# Side-chain mutations in a nanobody modelled against ribonuclease VapC

The starting design was a nanobody (VHH) of 112 residues, for which no confident placement on the target, ribonuclease VapC, was obtained. All structures and effects on binding were computed rather than measured, coming from a model that predicts complexes and scores their interfaces.

Target sequence: MIADTDFLIDLMKRDTGARQKLRELEAEGIPVKIPAMAVLELYIGVGAEMSDDEEREVREILRPHPFVPMSDEISRIAGRRIGEGDTSKLKKNKGDAAIGATGEVEGEAVLTRNVDDFEAFGFDVETY

Starting nanobody: EVQLVESGGGLVQAGGSLRLSCVASGISYRMLLMAWYRQPPGNERDWVATIRGTHIEYADSVKGRFTVSRDNAKNTLYLQMNSLEPEDTATYYCWDYLSFIWGQGTLVTVSS

Residues are numbered sequentially along each chain, not by an antibody scheme. Each design added one nanobody mutation to the best design so far and was compared with it.

## CDR3 and position 50 of CDR2

Tyr97Leu replaced an aromatic CDR3 residue that, without a reliable pose, had no assignable contacts. The design was inferior by the score. It too lacked a dependable placement, so no structural reason could be given.

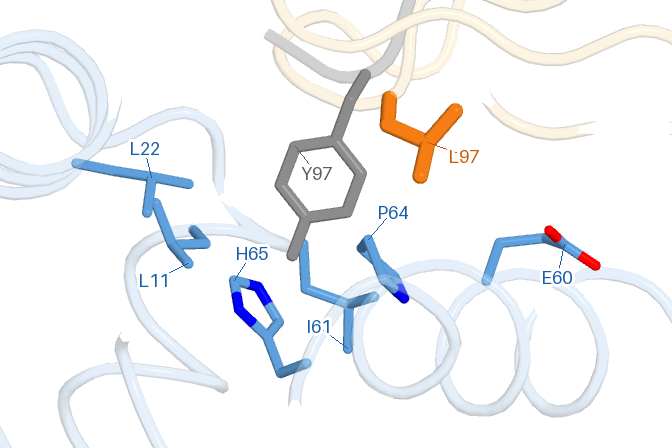
Tyr97Leu with target Leu22, Ile61, Pro64 and His65; close-ups show the old side chain in gray, the new one in orange and target residues in blue. The close-ups each come from a single predicted structure, whose polar contacts are dashed; the text follows the consensus of the predictions, so the two can differ.

Leu98Val shortened the next CDR3 residue, whose partners were likewise unknown. The mutation was predicted to weaken binding, and the pose remained uncertain.

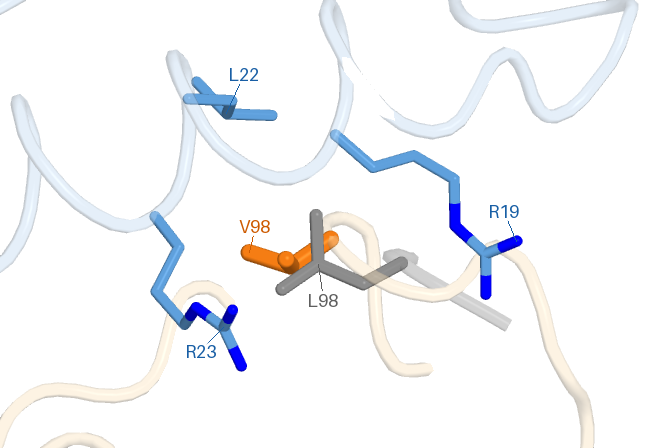
Leu98Val with target Arg19, Leu22 and Arg23.

Thr50Ser removed a methyl group in CDR2, again with no established contacts. This design was predicted to bind worse. The complex stayed unresolved, and the starting design remained the best so far.

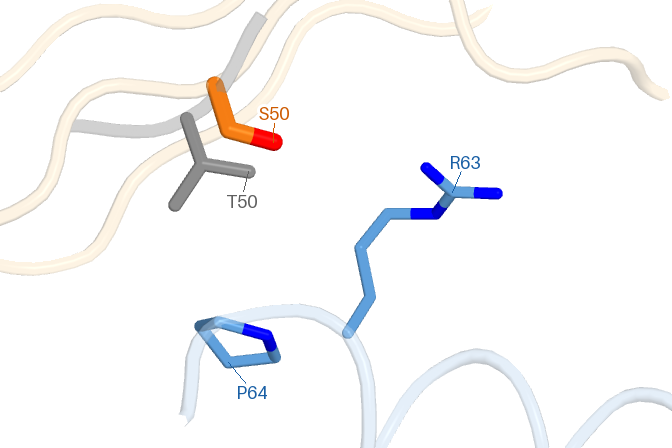
Thr50Ser with target Arg63 and Pro64.

Ser99Asp put a negative charge on a CDR3 position with no known partner. The modelled interface improved greatly, and the mutation was carried forward. A confident pose emerged, with Asp99 forming salt bridges to target Arg19 and Arg23. These arginines lie about a helical turn apart, so a carboxylate able to reach both probably anchored the loop.

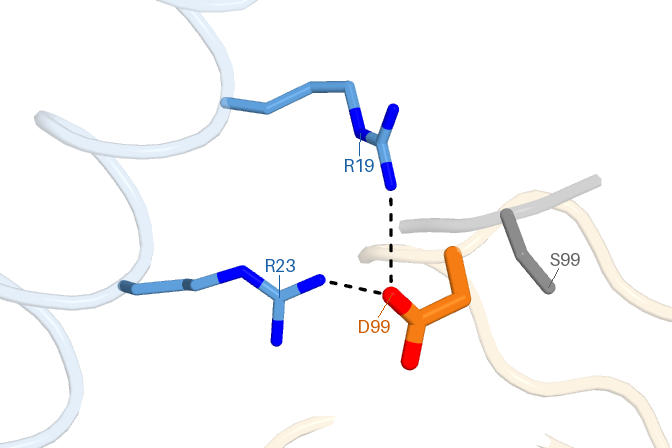
Ser99Asp with target Arg19 and Arg23.

## Positions 97 and 99 of CDR3 and position 33 of CDR1

Tyr97Phe removed the hydroxyl from a tyrosine that now lay against target Leu11, Leu22, Ile61, Pro64 and His65 and hydrogen-bonded to His65 and the Ile61 backbone. The modelled interaction got weaker. Phe97 retained only Pro64, and nanobody Tyr37, Trp95 and Trp102 came away from target Glu60. The hydroxyl appeared to hold the ring in place.

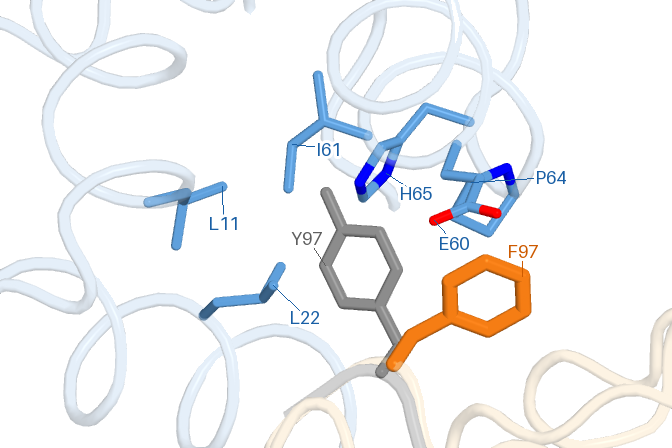
Tyr97Phe with target Leu11, Leu22, Ile61, Pro64 and His65.

Leu33Glu charged a CDR1 position that had rested on target Pro64. The design was predicted to bind far worse and could no longer be placed with confidence. A carboxylate was probably ill suited to the nonpolar proline ring and may have been repelled by nearby target Glu26.

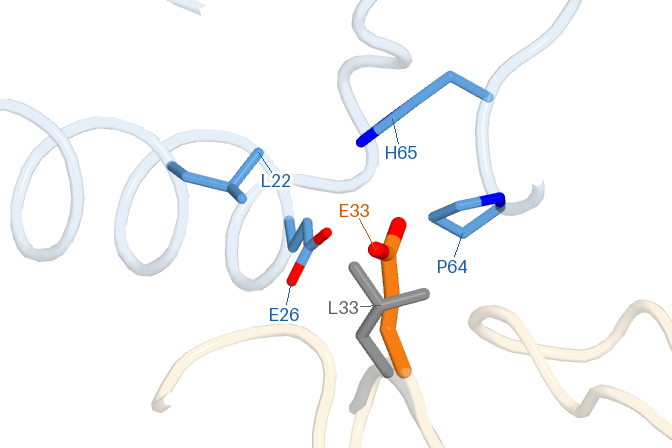
Leu33Glu with target Leu22, Glu26 and Pro64.

Asp99Gln exchanged the carboxylate paired with target Arg19 and Arg23 for a longer, neutral amide. It was inferior by the score. Gln99 only grazed the arginines, nanobody Trp95 left target Glu60, and Tyr97 lost its hold on target Leu22 and the Ile61 backbone. Either the lost charge or the added length could have been responsible.

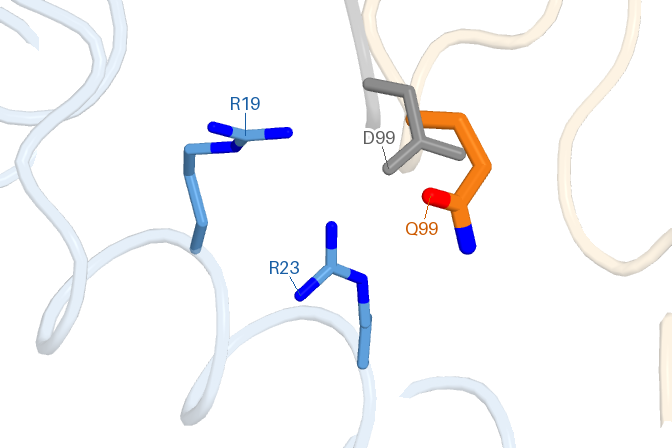
Asp99Gln with target Arg19 and Arg23.

Asp99Asn neutralized the same salt-bridging residue while preserving its size. Predicted binding was essentially unchanged, and Asp99 was retained. Asn99 hydrogen-bonded to target Arg23 and, through its backbone, to Arg19, while nanobody Arg52 lost contact with target Pro66. Taken with the serine and glutamine results, this suggested that an aspartate-sized hydrogen-bond acceptor mattered more than the charge itself.

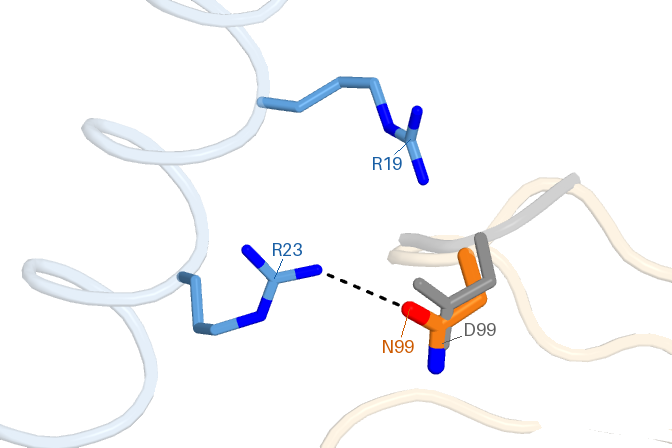
Asp99Asn with target Arg19 and Arg23.

Leu33Ile moved the branch point of the side chain lying on target Pro64. The mutation was predicted to strengthen binding and joined Asp99 in the best design so far. Ile33 touched target Glu26 as well as Pro64, and nanobody Arg52 gained a salt bridge to Glu26. Nanobody Leu32 shifted from target Ala27 to Arg23, while Trp102 left target Glu60. The altered shape probably seated CDR1 and CDR2 better against the helix carrying Glu26.

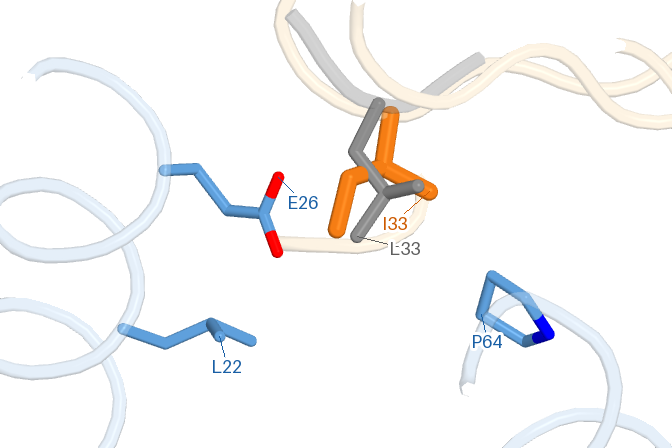
Leu33Ile with target Leu22, Glu26 and Pro64.

## Positions 95 to 100 of CDR3 and position 52 of CDR2

Phe100Tyr added a hydroxyl to a CDR3 ring that contacted target Arg14 and Ile61. The score was about level, and Phe100 stayed. Tyr100 kept Arg14 but not Ile61, and its hydroxyl found no evident partner.

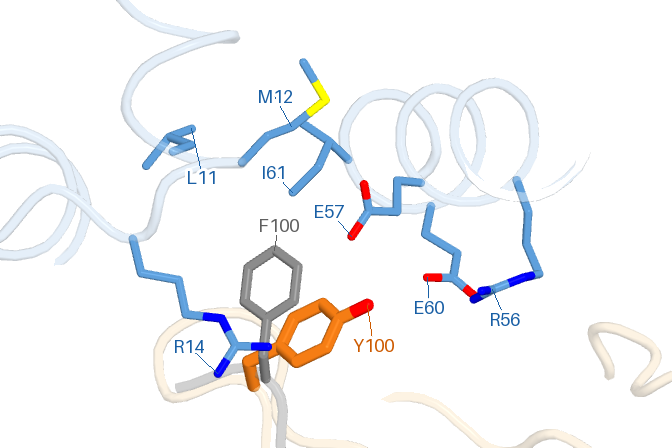
Phe100Tyr with target Arg14, Ile61 and neighboring residues.

Leu98Asp placed an acid where leucine had packed against target Leu22 and Arg23, with a backbone hydrogen bond to Arg19. The modelled interface deteriorated sharply. Yet Asp98 kept the backbone bond and Arg23 packing and formed salt bridges to both arginines, and nanobody Trp102 regained target Glu60. The contact with Leu22 was lost, suggesting that nonpolar cover here was worth more than further ion pairs to arginines already engaged by Asp99.

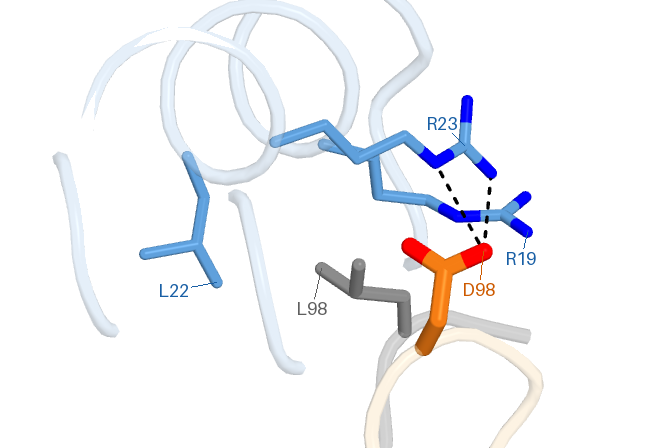
Leu98Asp with target Arg19, Leu22 and Arg23.

Arg52Thr shortened a CDR2 residue that lay against target Glu26 and Pro66, formed a salt bridge with Glu26 and hydrogen-bonded to the Pro64 backbone. The design was predicted to bind worse. Thr52 scarcely reached Glu26 or Pro64. Nanobody Ile33 picked up target Leu22, the Gly53 backbone bonded to target Glu26, and Thr54 met target Gly29, but these gains apparently could not replace the arginine's reach and charge.

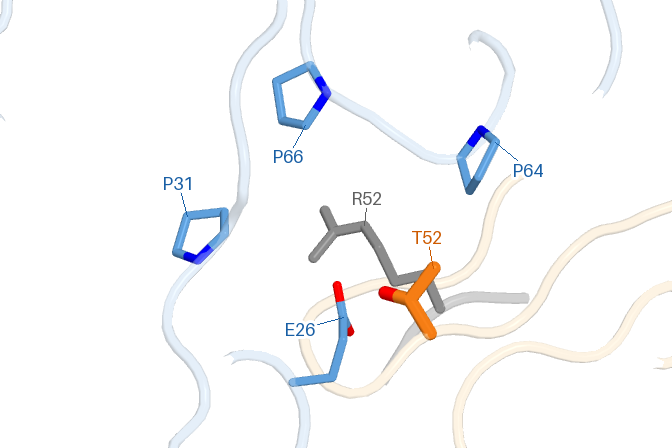
Arg52Thr with target Glu26, Pro64 and Pro66.

Leu98Ala cut back the side chain covering target Leu22 and Arg23. The modelled interaction got much weaker. Ala98 made only marginal contact with Arg19 and Arg23, and nanobody Arg52 separated from target Glu26. Together with the valine and aspartate designs, this pointed to a need for leucine's nonpolar bulk and length.

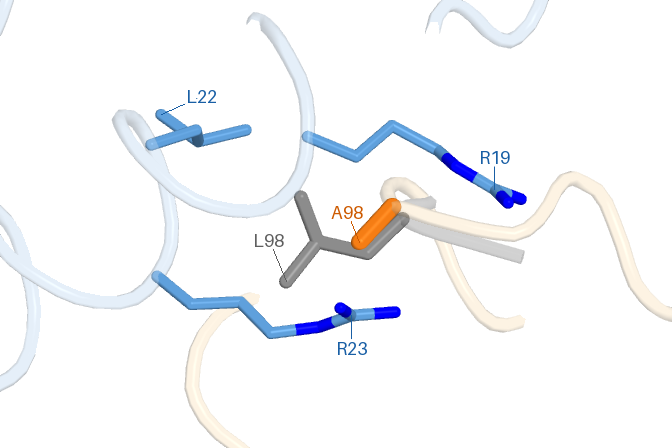
Leu98Ala with target Arg19, Leu22 and Arg23.

Trp95Arg replaced an indole at the base of CDR3 that rested against target Glu60. The design was far inferior by the score. Arg95 did form a salt bridge with Glu60, so the contacts did not explain the loss; the tryptophan may have supported the loop's conformation.

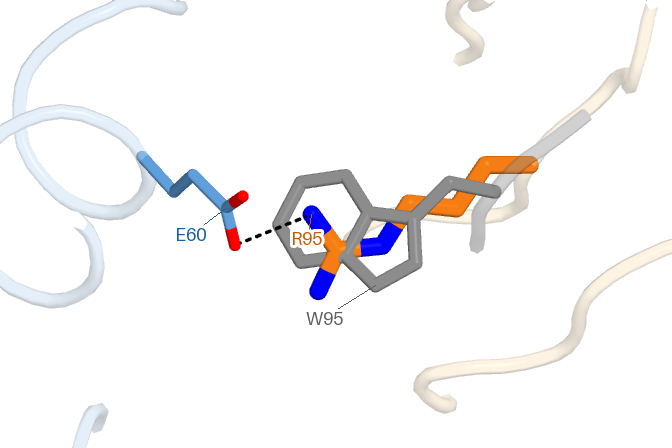
Trp95Arg with target Glu60.

Arg52Leu substituted a purely nonpolar side chain for the arginine bonded to target Glu26 and the Pro64 backbone. This was predicted to weaken binding severely, and no reliable pose remained. Leucine could make neither polar interaction, which, as with threonine, probably accounted for the decline.

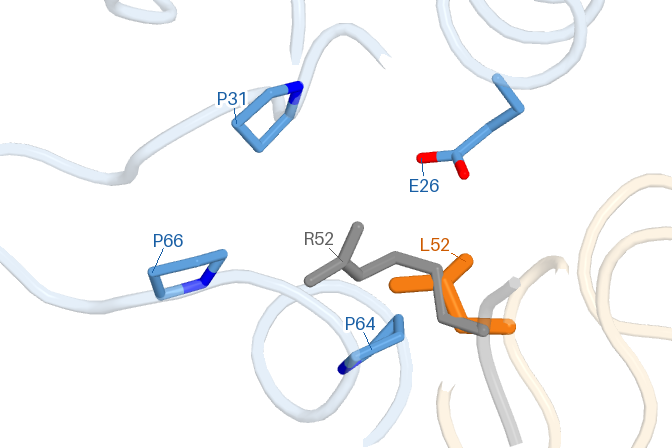
Arg52Leu with target Glu26, Pro64 and Pro66.

Tyr97Phe was revisited with Ile33 present, where the tyrosine contacted target Leu22, Ile61, Pro64 and His65 and hydrogen-bonded to His65 and the Ile61 backbone. The modelled interface again deteriorated. This time the ring stayed against Leu22, Ile61 and Pro64, but its hydrogen bonding was gone. Nanobody Phe100 lost target Ile61, while Tyr37 gained a hydrogen bond to target Glu60. A decline despite largely preserved packing strengthened the case for the hydroxyl.

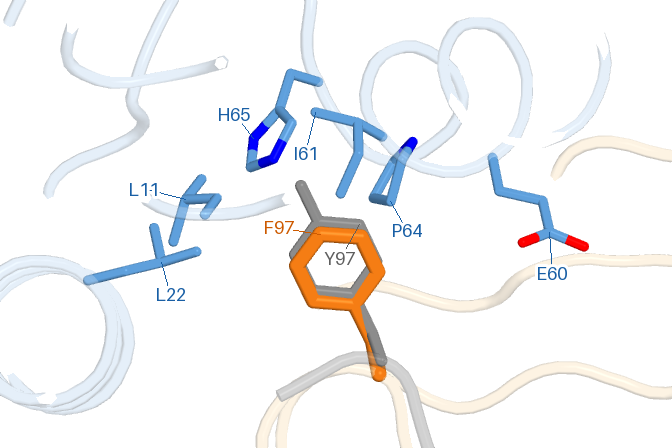
Tyr97Phe with target Leu22, Ile61, Pro64 and His65.

## Position 33 of CDR1 and position 57 of CDR2

Ile33Tyr introduced a large ring where isoleucine touched target Glu26 and Pro64. The design was predicted to bind much worse, and its placement became uncertain. The space between those residues was probably too small for tyrosine.

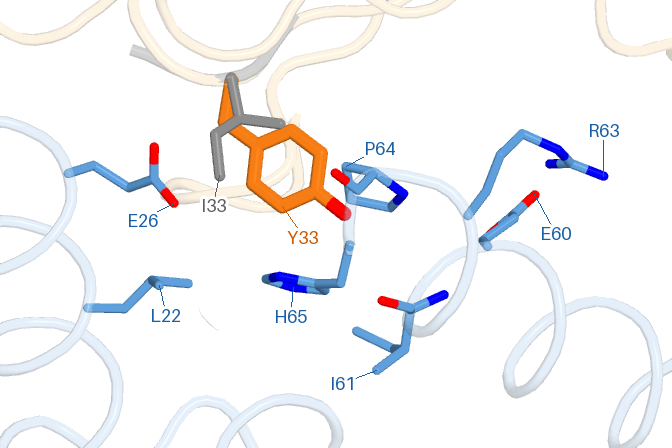
Ile33Tyr, laid onto the earlier design's pose, with target Leu22, Glu26, Pro64 and His65.

Glu57Leu removed the charge from a nanobody CDR2 residue that only brushed target Arg63. The design was superior by the score and became the best so far. Leu57 packed against Arg63, and nanobody Tyr37 gained a hydrogen bond to target Glu60. The glutamate had formed no salt bridge, and leucine probably made better use of the arginine's hydrocarbon stem.

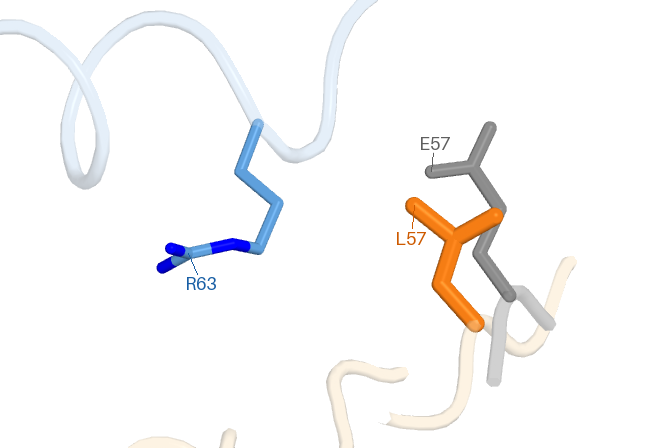
Glu57Leu with target Arg63.

Ile33Val trimmed one carbon from the residue contacting target Glu26 and Pro64. The modelled interaction got weaker. Val33 kept those partners, but nanobody Tyr37 lost its hydrogen bond to target Glu60 and Leu57 came off target Arg63. Isoleucine's extra bulk may have helped set the angle at which the nanobody sat.

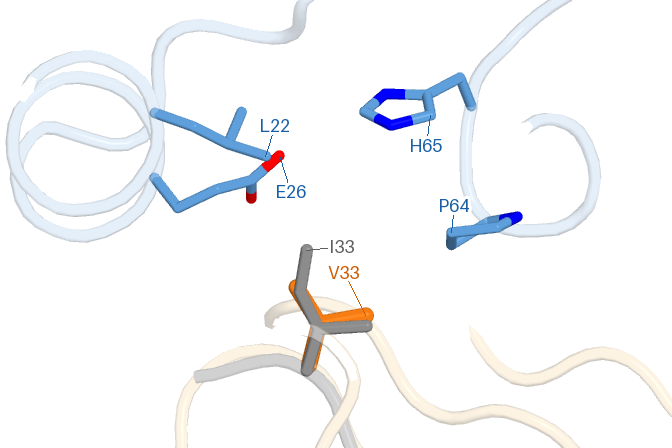
Ile33Val with target Leu22, Glu26 and Pro64.

## The interface as a whole

The best design overall carried Leu33Ile, Glu57Leu and Ser99Asp. It was predicted to bind far better than the starting nanobody and had a confidently modelled interface.

Final nanobody: EVQLVESGGGLVQAGGSLRLSCVASGISYRMLIMAWYRQPPGNERDWVATIRGTHILYADSVKGRFTVSRDNAKNTLYLQMNSLEPEDTATYYCWDYLDFIWGQGTLVTVSS

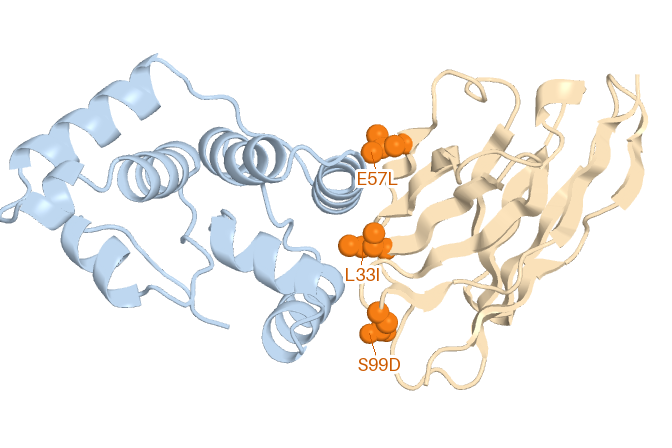
The final complex, with the target in pale blue, the nanobody in pale orange and the side chains that differ from the start as orange spheres.

The predictions favored a CDR3 that combined polar anchoring with nonpolar packing. Position 99 called for a short acceptor, aspartate or asparagine, facing target Arg19 and Arg23, and position 98 for leucine over target Leu22 and Arg23. At 97, tyrosine supplied a ring for target Leu22, Ile61 and Pro64 and a hydroxyl for His65 and the Ile61 backbone. Position 100 accepted phenylalanine or tyrosine beside target Arg14, and tryptophan was preferred to arginine at 95.

In the other loops, the predictions favored isoleucine at 33 between target Glu26 and Pro64, arginine at 52 to engage Glu26 and the Pro64 backbone, and leucine at 57 against target Arg63. Nanobody Leu32 on target Arg23 and Thr50 on target Pro64 added packing. Framework residues Tyr37, Glu44 and Trp47, which were never varied, met target Glu60, Arg56 and Arg63, respectively.

The changes to avoid, by these predictions, were an acidic, aromatic or smaller residue at 33, shortening or charging Leu98, glutamine or serine at 99, and removing the polar groups of Arg52 or Tyr97. Although the target surface was rich in charges, new salt bridges at 95 and 98 did not make up for the nonpolar side chains they replaced.